Student: A histidine of our target, phosphopantetheine adenylyltransferase from Clostridia, hydrogen-bonds directly to the backbone of a nanobody's CDR3 loop. The target's sequence is MKVMLFPGTFDPFTRGHRDIARRASRLCDKLVVAVMENAAKTPLFTPEERVELIKLSLKNDGLENVEVVAWGGLLVDLYQQLGCCASVRGIRSESDFRYESEHALANRLLYSGYDAVLLPCRDDLSLISSSMVKEVGSYGGDISKMVPAEIIDLVKEKLLKGRN

The starting nanobody is EVQLVESGGGLVQPGGSLRLSCAASGRISSTGVMGWYRQAPGKGRELVAGIGLSGGNTGYADSVKGRFTISRDNAKNTLYLQMNSLRPEDTAVYYCAFRKIYTDDLTDDNYDYWGQGTLVTVSS

Modelled complex:
């Protein structure tokens, strides 16, 4: 049984993340999408809210091998606990490749069984980020092409309330 | 915002020891890794040692295994690198870094923090 891990903050989950999750699910028997808690940032959504947004985002994709969890510990500990064969990471550029390569080396230094698979992002999704969603949406801009349709209203509502 | 400040570098004879310190200010994610990197003149940056912030896992580059020890004092929010049996090839600027171990989205901003470095010179 091949288990892959797709870790991220996902605050919020974007169309770019959805694309990677769909493609990664075809490469393994089970894909675990892990909401990583990041105490260094003030999140827009709680980890539990982010888990539910991801589940909603993927609801209509017909993916029967995807599980969504929250994790507050070290990535390699979750990876090892789940018996993962690889983690999935998206790349958009040469600088992303260098960054991800260095991160994979650091993780492998901590756990020798760690490995990463890098998926090139689609050209039409390469400019989308959680940060861009938050910036555009905080000014009332249109985020409908940035986040999965299933969560557009929930994300808009959260960002507009944050303006108060 | 995290700030990292290294100290403890200096001049030492081959076979000597030094202890590097990295004081961190601000909130550091439990899902991240802190580590020591070094860059010798004319060389690329090299990861030397890493420590996980939630589980305490440690790892070392082959070139320093058995000679260097990474450790952390949670109460002081400080990272240490004990360097023993130093060799001339260990001469470098040593950087403390906090790095995300994963990319959390396809286009998120760079989240890594780096110190300004401390010079270690090992001369015969």
């Amino acid at each position: 049984m091949k288990v892959m891990l797709f870790p991220g903050t996902f605050d919020p989950f974007t169309r770019g993340h959805r694309d990677i999750a769909r493609r990664a699910s075809r490469l393994c028997d089970k894909l675990v999408v892990a909401v990583m808690e990041n105490a260094a940032k003030t999140p827009l959504f709680t980890p539990e809210e982010r888990v539910e947004l991801i589940k909603l985002s993927l609801k209509n994709d017909g993916l029967e091998n995807v599980e969504v969890v929250a994790w507050g510990g070290l990535l390699v500990d979750l990876y090892q606990q789940l018996g993962c064969c690889a983690s999935v990471r998206g790349i958009r550029s040469e600088s992303d490749f260098r960054y991800e390569s260095e991160h994979a080396l650091a993780n492998r230094l901590l756990y020798s069984g760690y490995d990463a698979v890098l998926l090139p992002c689609r050209d039409d999704l390469s400019l989308i980020s959680s940060s861009m969603v938050k910036e555009v949406g905080s000014y009332g801009g249109d985020i409908s092409k940035m986040v999965p349709a299933e969560i557009i209203d929930l994300v808009k509502e959260k960002l507009l309330k944050g303006r108060n | 915002e995290v700030q990292l400040v290294e100290s403890g570098g200096g001049l030492v004879q081959p076979g000597g020891s030094l202890r590097l310190s990295c004081a961190a200010s601000g909130r550091i994610s439990s899902t991240g890794v802190m580590g020591w990197y070094r860059q010798a003149p004319g060389k690329g940056r090299e990861l030397v040692a890493g420590i996980g912030l939630s589980g305490g896992n440690t790892g070392y580059a082959d070139s320093v295994k058995g000679r260097f020890t990474i450790s952390r004092d949670n109460a002081k929010n400080t990272l240490y690198l004990q360097m023993n049996s130093l060799r001339p090839e260990d001469t470098a600027v040593y950087y403390c870094a906090f790095r995300k171990i994963y990319t959390d989205d396809l286009t998120d901003d760079n989240y890594d923090y780096w110190g300004q470095g401390t010079l270690v010179t090992v001369s015969s």

How should I read the comparisons?

Tutor: Every structure and every change in binding is computed by a model, not measured. Numbering runs sequentially along each chain, not by an antibody scheme. Replacements are always in the binder, and each candidate builds on the current lead, initially the starting nanobody.

Student: Take G59W with R99G. In CDR2, G59 grazes target L109 and L110, while R99 in CDR3 forms a salt bridge with target E102.

Tutor: Predicted binding is weaker, and no reliable pose emerges. Tryptophan may crowd the target helix, or the salt bridge may be missed; the pair cannot separate these explanations.

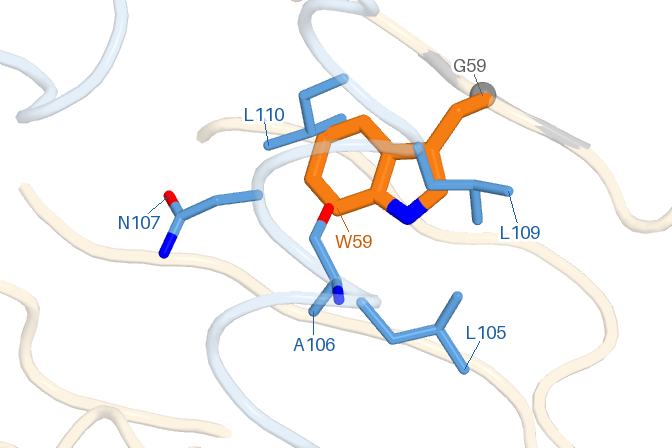
G59W overlaid on the earlier pose, with the old side chain gray, the new one orange and target residues, including L109 and L110, blue. Only one of the repeated predictions is pictured each time, with dashes for its possible hydrogen bonds; the description keeps to bonds found in a majority of the models.

Student: What about S54L and D112V? S54 in CDR2 touches target G73 and hydrogen-bonds to the L74 backbone; D112 in CDR3 rests against target Y99.

Tutor: This candidate comes out behind in the prediction and cannot be placed with confidence. Both side chains become nonpolar, and losing serine's hydrogen bond is one plausible cost.

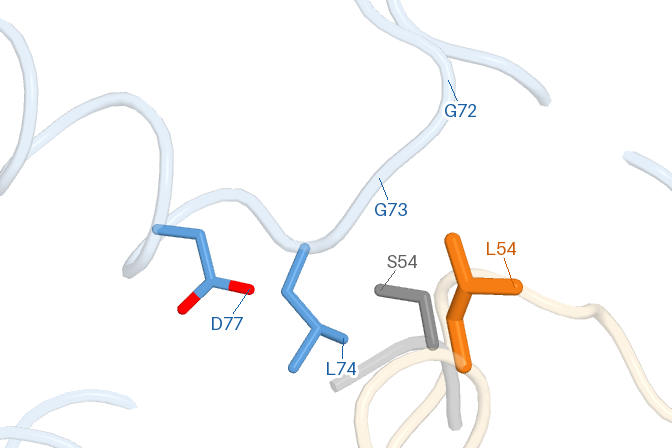
S54L beside target G73, L74 and D77.

Student: And N57R? This CDR2 asparagine lies against target L74 and L110 and hydrogen-bonds to D77.

Tutor: Predicted binding is much stronger, making this the current lead. Arginine keeps both leucine contacts, adds target V76, forms a salt bridge with D77, and hydrogen-bonds to Q80 and the L110 backbone. Its long stem and charged tip seem to suit a hydrophobic patch with an acidic rim.

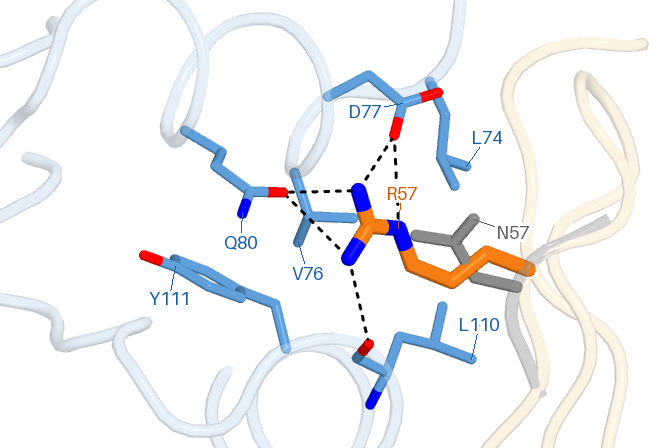
N57R among target L74, V76, D77, Q80 and L110.

Student: How does I101R fare? In CDR3, I101 contacts target L75, H103 and N107, and its backbone hydrogen-bonds to H103.

Tutor: It is expected to hurt badly. Arginine bonds instead to the backbone of target E37 and G73, while binder T31 and K100 lose hydrogen bonds. In this pose, the polar contacts apparently cannot repay the lost packing.

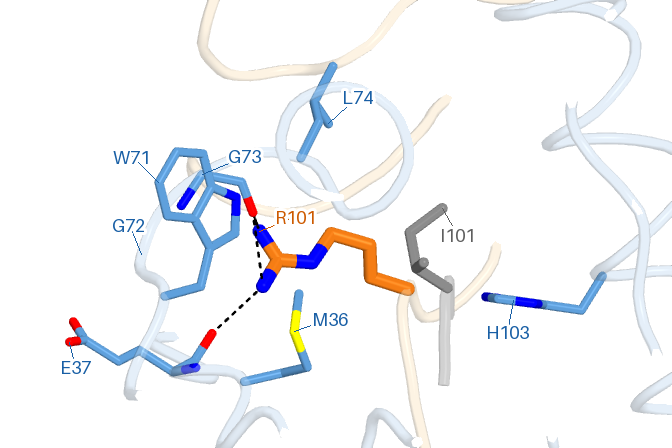
I101R with target E37, G73 and H103.

Student: Consider R27Y, G59L and Y102S. R27 in CDR1 contacts target A39 and A40, and G59 skims L109 and L110. Y102 in CDR3 lies against target G8, T9 and M36, with hydrogen bonds to E37 and H103.

Tutor: The candidate falls far behind in the prediction, without a dependable pose. Losing the aromatic ring at 102 could matter, but so could either other replacement.

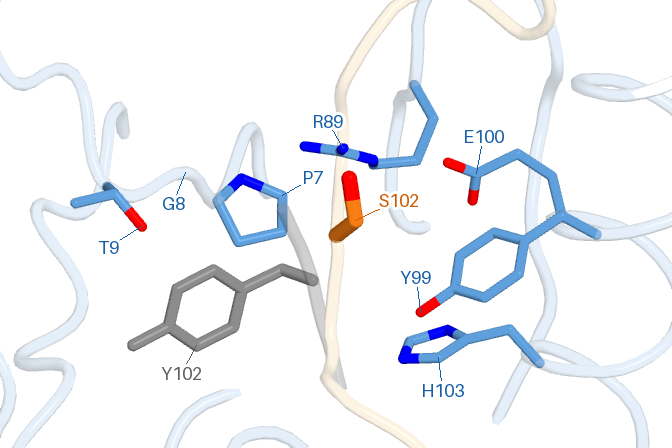
Y102S overlaid on the earlier pose, near target G8, T9 and H103.

Student: Suppose that tyrosine changes through Y102L, alongside T31N in CDR1, where threonine hydrogen-bonds to the backbone of target E37.

Tutor: The pair is expected to help, and both carry forward. N31 keeps that bond and adds target G72 and G73, though binder S54 loses its packing against G73. L102 settles against target P7, L75, R89 and H103. Better packing at either position could explain the gain.

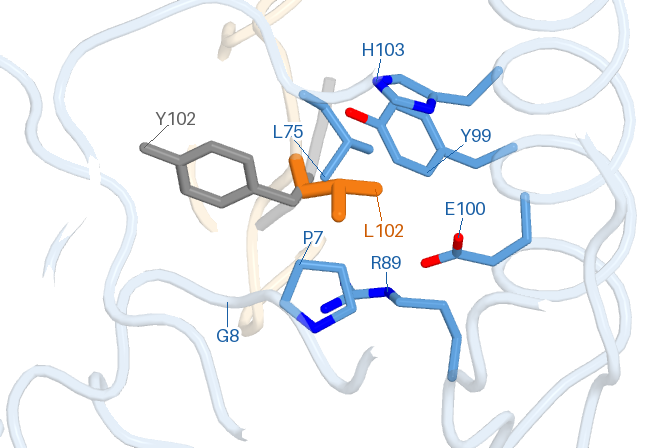
Y102L among target P7, L75, R89 and H103.

Student: What of N31L, G52F and D104Q? N31 has those contacts, and G52 in CDR2 brushes target L74 and L110. D104 in CDR3 hydrogen-bonds to target T9 and F10 and touches H17.

Tutor: Predicted binding is far weaker, and the placement is uncertain. Leucine cannot make asparagine's side-chain hydrogen bond, phenylalanine may not fit, and glutamine may disturb aspartate's bonds.

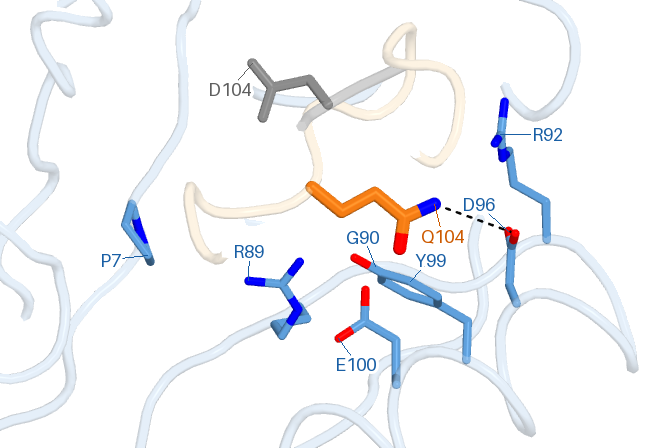
D104Q near target P7, R89 and G90.

Student: Then G59N, R99P and L106F? G59 lightly meets the target helix, R99 pairs with target E102, and L106 in CDR3 leans on target D96 and Y99.

Tutor: These are expected to hurt greatly, and no convincing pose appears. Proline removes a charge and might distort CDR3, though its effect is not isolated.

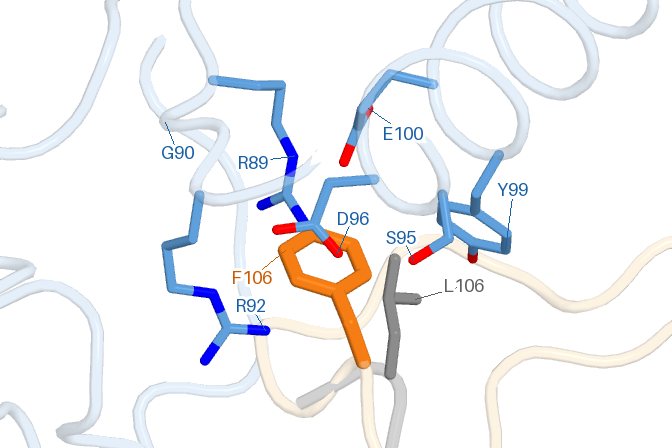
L106F near target R92, D96 and Y99.

Student: How about I101R with D109N? I101 now touches target M36 and L75 and keeps its backbone bond to H103. D109 in CDR3 has no consistent partner.

Tutor: The pair comes out behind in the prediction. Arginine bonds to the backbone of target M36 and E37 but leaves L75, and N109 finds no steady partner. Binder K100 again loses its bond to target H103, suggesting that the loop is disturbed.

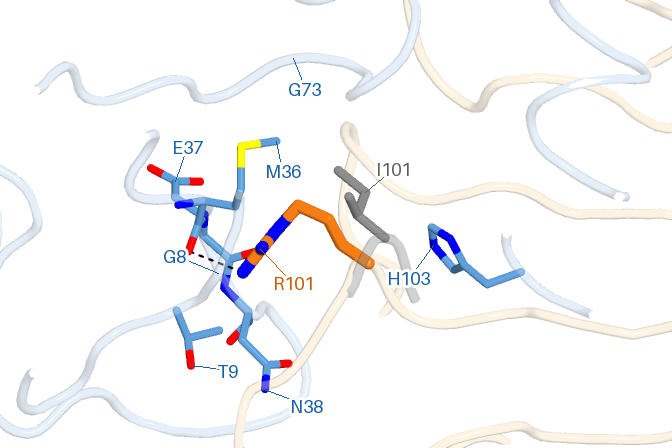
I101R beside target M36, E37 and H103.

Student: And I101R with G50P and D105N? I101 is as before, G50 in CDR2 just reaches target L109 and L110, and D105 in CDR3 hydrogen-bonds to target S131.

Tutor: Predicted binding is stronger, so all three enter the current lead. The pose shifts, with P50 against target A106, L109 and L110. R101 forms a salt bridge with target D96 and lies along Y99, despite the positive R92 nearby. N105 hydrogen-bonds to target H17, G90 and E100. Arginine's value seems to depend on its surroundings, since here it finds an acidic partner, but no replacement earns the credit alone.

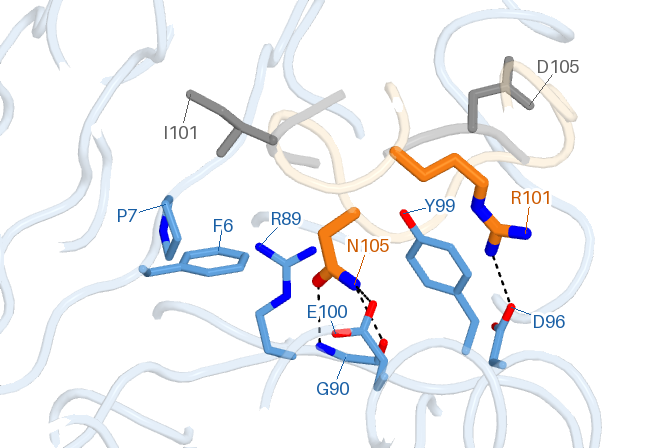
D105N and I101R near target G90, D96, Y99 and E100, with the earlier binder overlaid on the candidate's pose.

Student: What does S54R do? The serine now only grazes target G73 and L74.

Tutor: It is expected to hurt. Arginine gains a hydrogen bond to the backbone of target G72, so the contacts do not explain the decline.

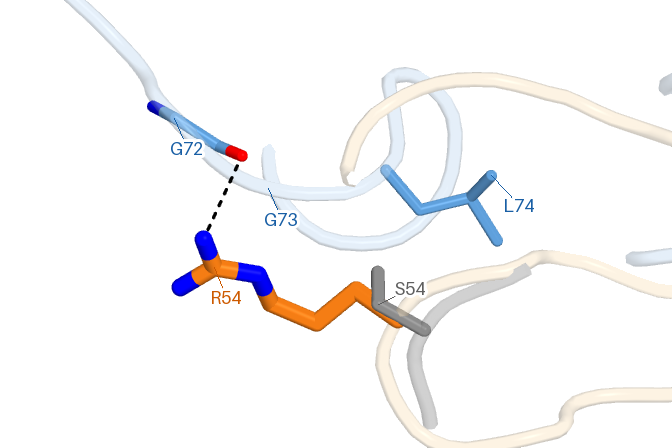
S54R beside target G72, G73 and L74.

Student: And T58R, at a CDR2 threonine on the fringe of target L109 and L110?

Tutor: Predicted binding is essentially unchanged, and the current lead stays. Arginine remains just as peripheral, which probably explains why.

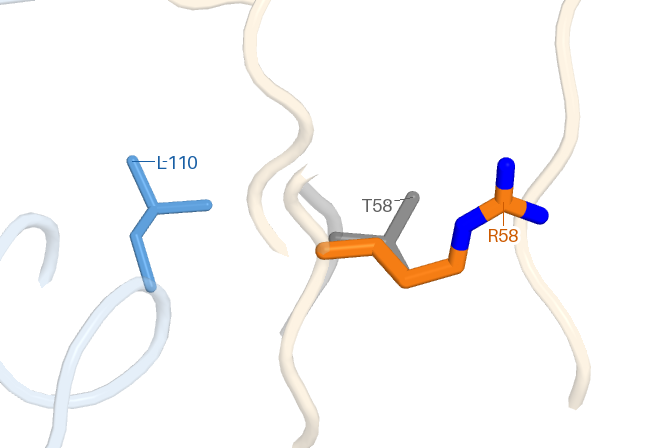
T58R near target L110.

Student: Take P50N, L102I and L106R. P50 sits against target A106, L109 and L110, and L102 against H103. L106 now nestles among target H17, G90, I91 and R92.

Tutor: The prediction puts this far behind. The pose moves, N50 loses the helix contacts, and R106 leaves its pocket for target Y99. I102 retains target H103, but binder R101 loses its salt bridge. Putting polar groups at two nonpolar contacts is the likely cost.

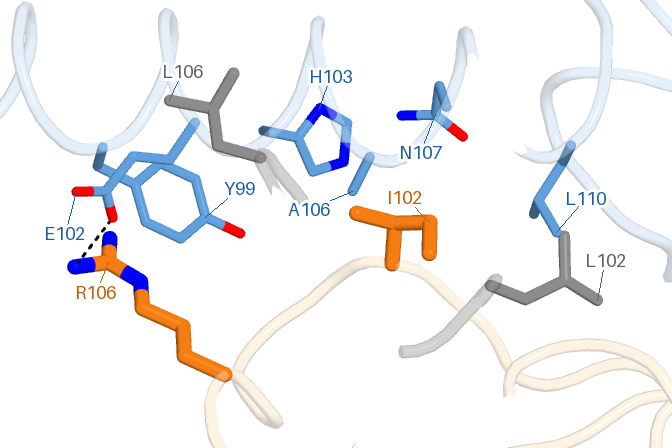
L106R and L102I near target Y99 and H103, with the earlier binder overlaid on the candidate's pose.

Student: What about D104W alone? D104 touches target T9, and its backbone hydrogen-bonds to R89.

Tutor: Predicted binding is weaker. Tryptophan meets target G90 in a shifted pose. Binder D108 gains contacts, but R101 leaves target Y99 and N105 loses its bond to target H17. The ring may be too bulky for the earlier arrangement.

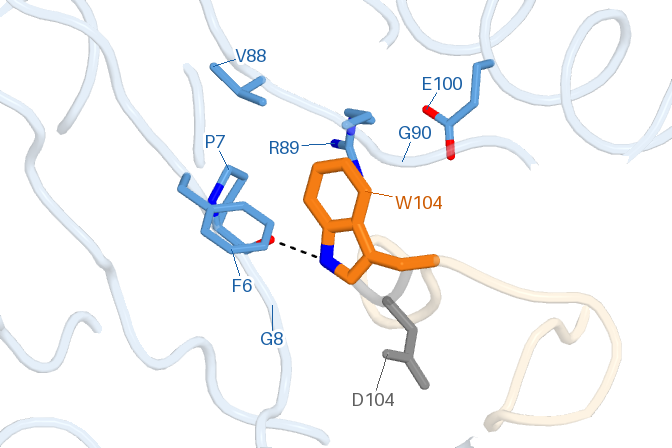
D104W near target R89 and G90, with the earlier binder overlaid on the candidate's pose.

Student: Consider R57T, L102E and L106F. R57 holds its network around target D77, L102 contacts target H103, and L106 occupies the pocket by target H17.

Tutor: Together they are expected to hurt. T57 keeps only target L110, binder E102 moves to target T9, and R101 loses its salt bridge. F106 reaches target G16, H17, I20, R92 and C121, but any benefit there is apparently outweighed.

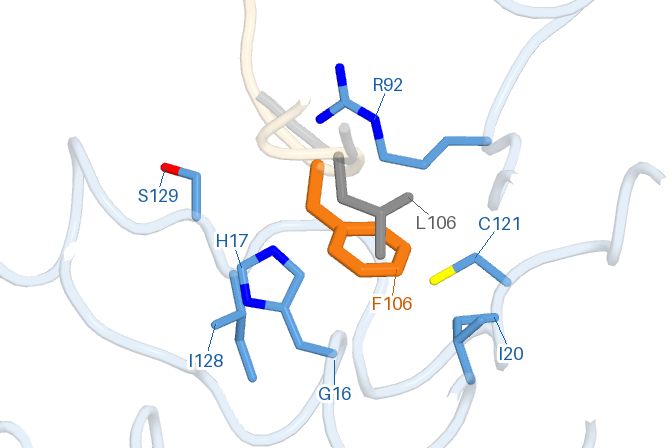
L106F among target G16, H17, I20, R92 and C121.

Student: And L53R, where the CDR2 leucine has no lasting target contact?

Tutor: It comes out about level in the prediction and is not kept. Arginine finds no steady partner either. Binder S30 and N31 gain contacts with target E37, to no evident advantage.

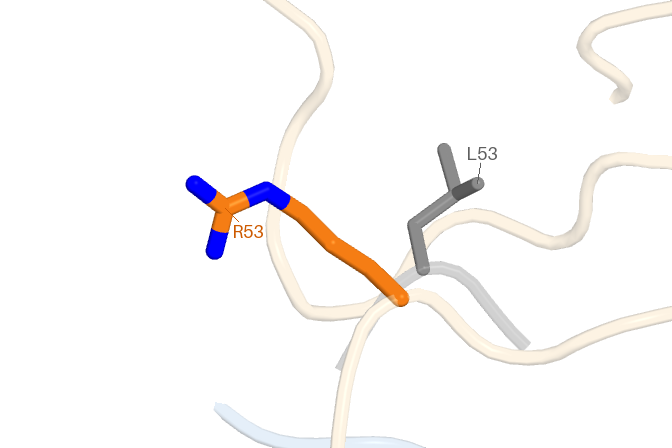
L53R, with no target residue close enough to draw.

Student: What happens with G52N and T107R? G52 brushes target L74 and L110, and the backbone of T107 in CDR3 hydrogen-bonds to target R92.

Tutor: Predicted binding is much weaker. N52 rests against target L74, but R107 loses the backbone bond and only skims target R92 and S129. Binder N105 trades its contacts with target G90 and E100 for F6 and P7, and binder L106 leaves target I91. A positive charge beside target R92 may unsettle the loop, though the added bulk at 52 could also contribute.

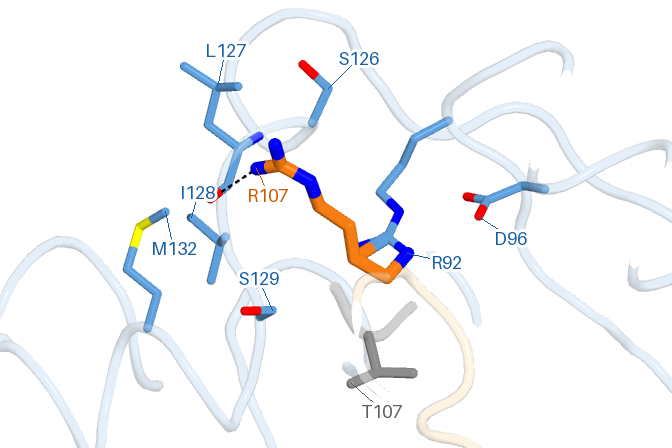
T107R near target R92, I128 and S129.

Student: How about L102A, T103V and D109E, all in CDR3? L102 touches target H103 and bonds to it through the backbone, T103 rests on target M36, and D109 hydrogen-bonds to target S131.

Tutor: This candidate comes out ahead in the prediction and becomes the current lead. A102 still touches target H103, while its backbone bonds to R89 and Y99. V103 meets target N38 and makes a backbone-to-backbone bond with T9. E109 forms a salt bridge with target K41, though N105 loses its bond to target E100. Alanine may let the loop settle and glutamate may supply extra reach, but neither is tested alone.

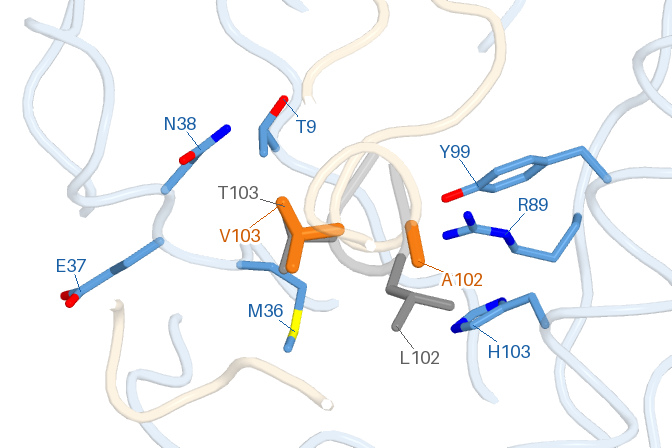
T103V and L102A among target T9, N38, R89, Y99 and H103.

Student: Which design is best overall?

Tutor: That one, with far stronger predicted binding than the start. Its sequence is EVQLVESGGGLVQPGGSLRLSCAASGRISSNGVMGWYRQAPGKGRELVAPIGLSGGRTGYADSVKGRFTISRDNAKNTLYLQMNSLRPEDTAVYYCAFRKRAVDNLTDENYDYWGQGTLVTVSS

It carries T31N, G50P, N57R, I101R, Y102A, T103V, D105N and D109E, and its interface is modelled with confidence.

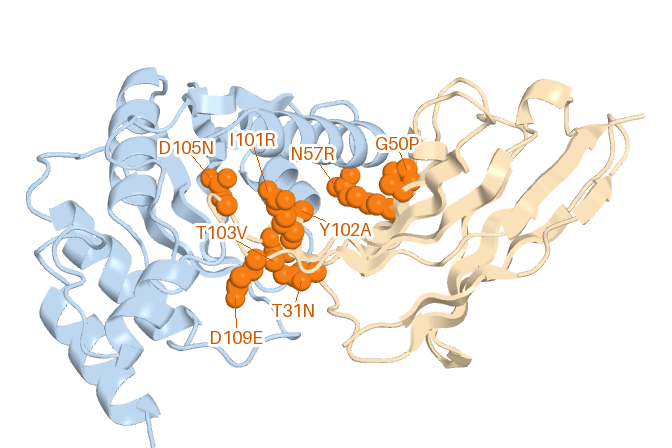
The final complex, with the target pale blue, the binder pale orange and side chains that differ from the start as orange spheres.

Student: So what does this target want from a binder?

Tutor: The predictions most clearly favor arginine at binder position 57, spanning target L74, V76 and L110 to pair with D77. It is the only replacement that brings a predicted gain by itself. Beside it, they favor nonpolar side chains, binder V33, framework L47 and P50, against the target helix bearing A106, L109 and L110.

In CDR3, they favor charges with opposite partners: binder R99 with target E102, R101 with target D96, D108 with target R92, and D104 and E109 with target K41. Compact residues at 102 to 105 accompany backbone hydrogen bonds, while hydrophobic L106 fills the pocket by target H17. These preferences are less certain, because they rest on grouped replacements and the final pose.

The predictions discourage tryptophan at 104, arginine at 54, and arginine at 101 without an acidic partner. More tentatively, they favor leaving G52 and G59 small, avoiding arginine at 107 and keeping polar side chains out of positions 50 and 106.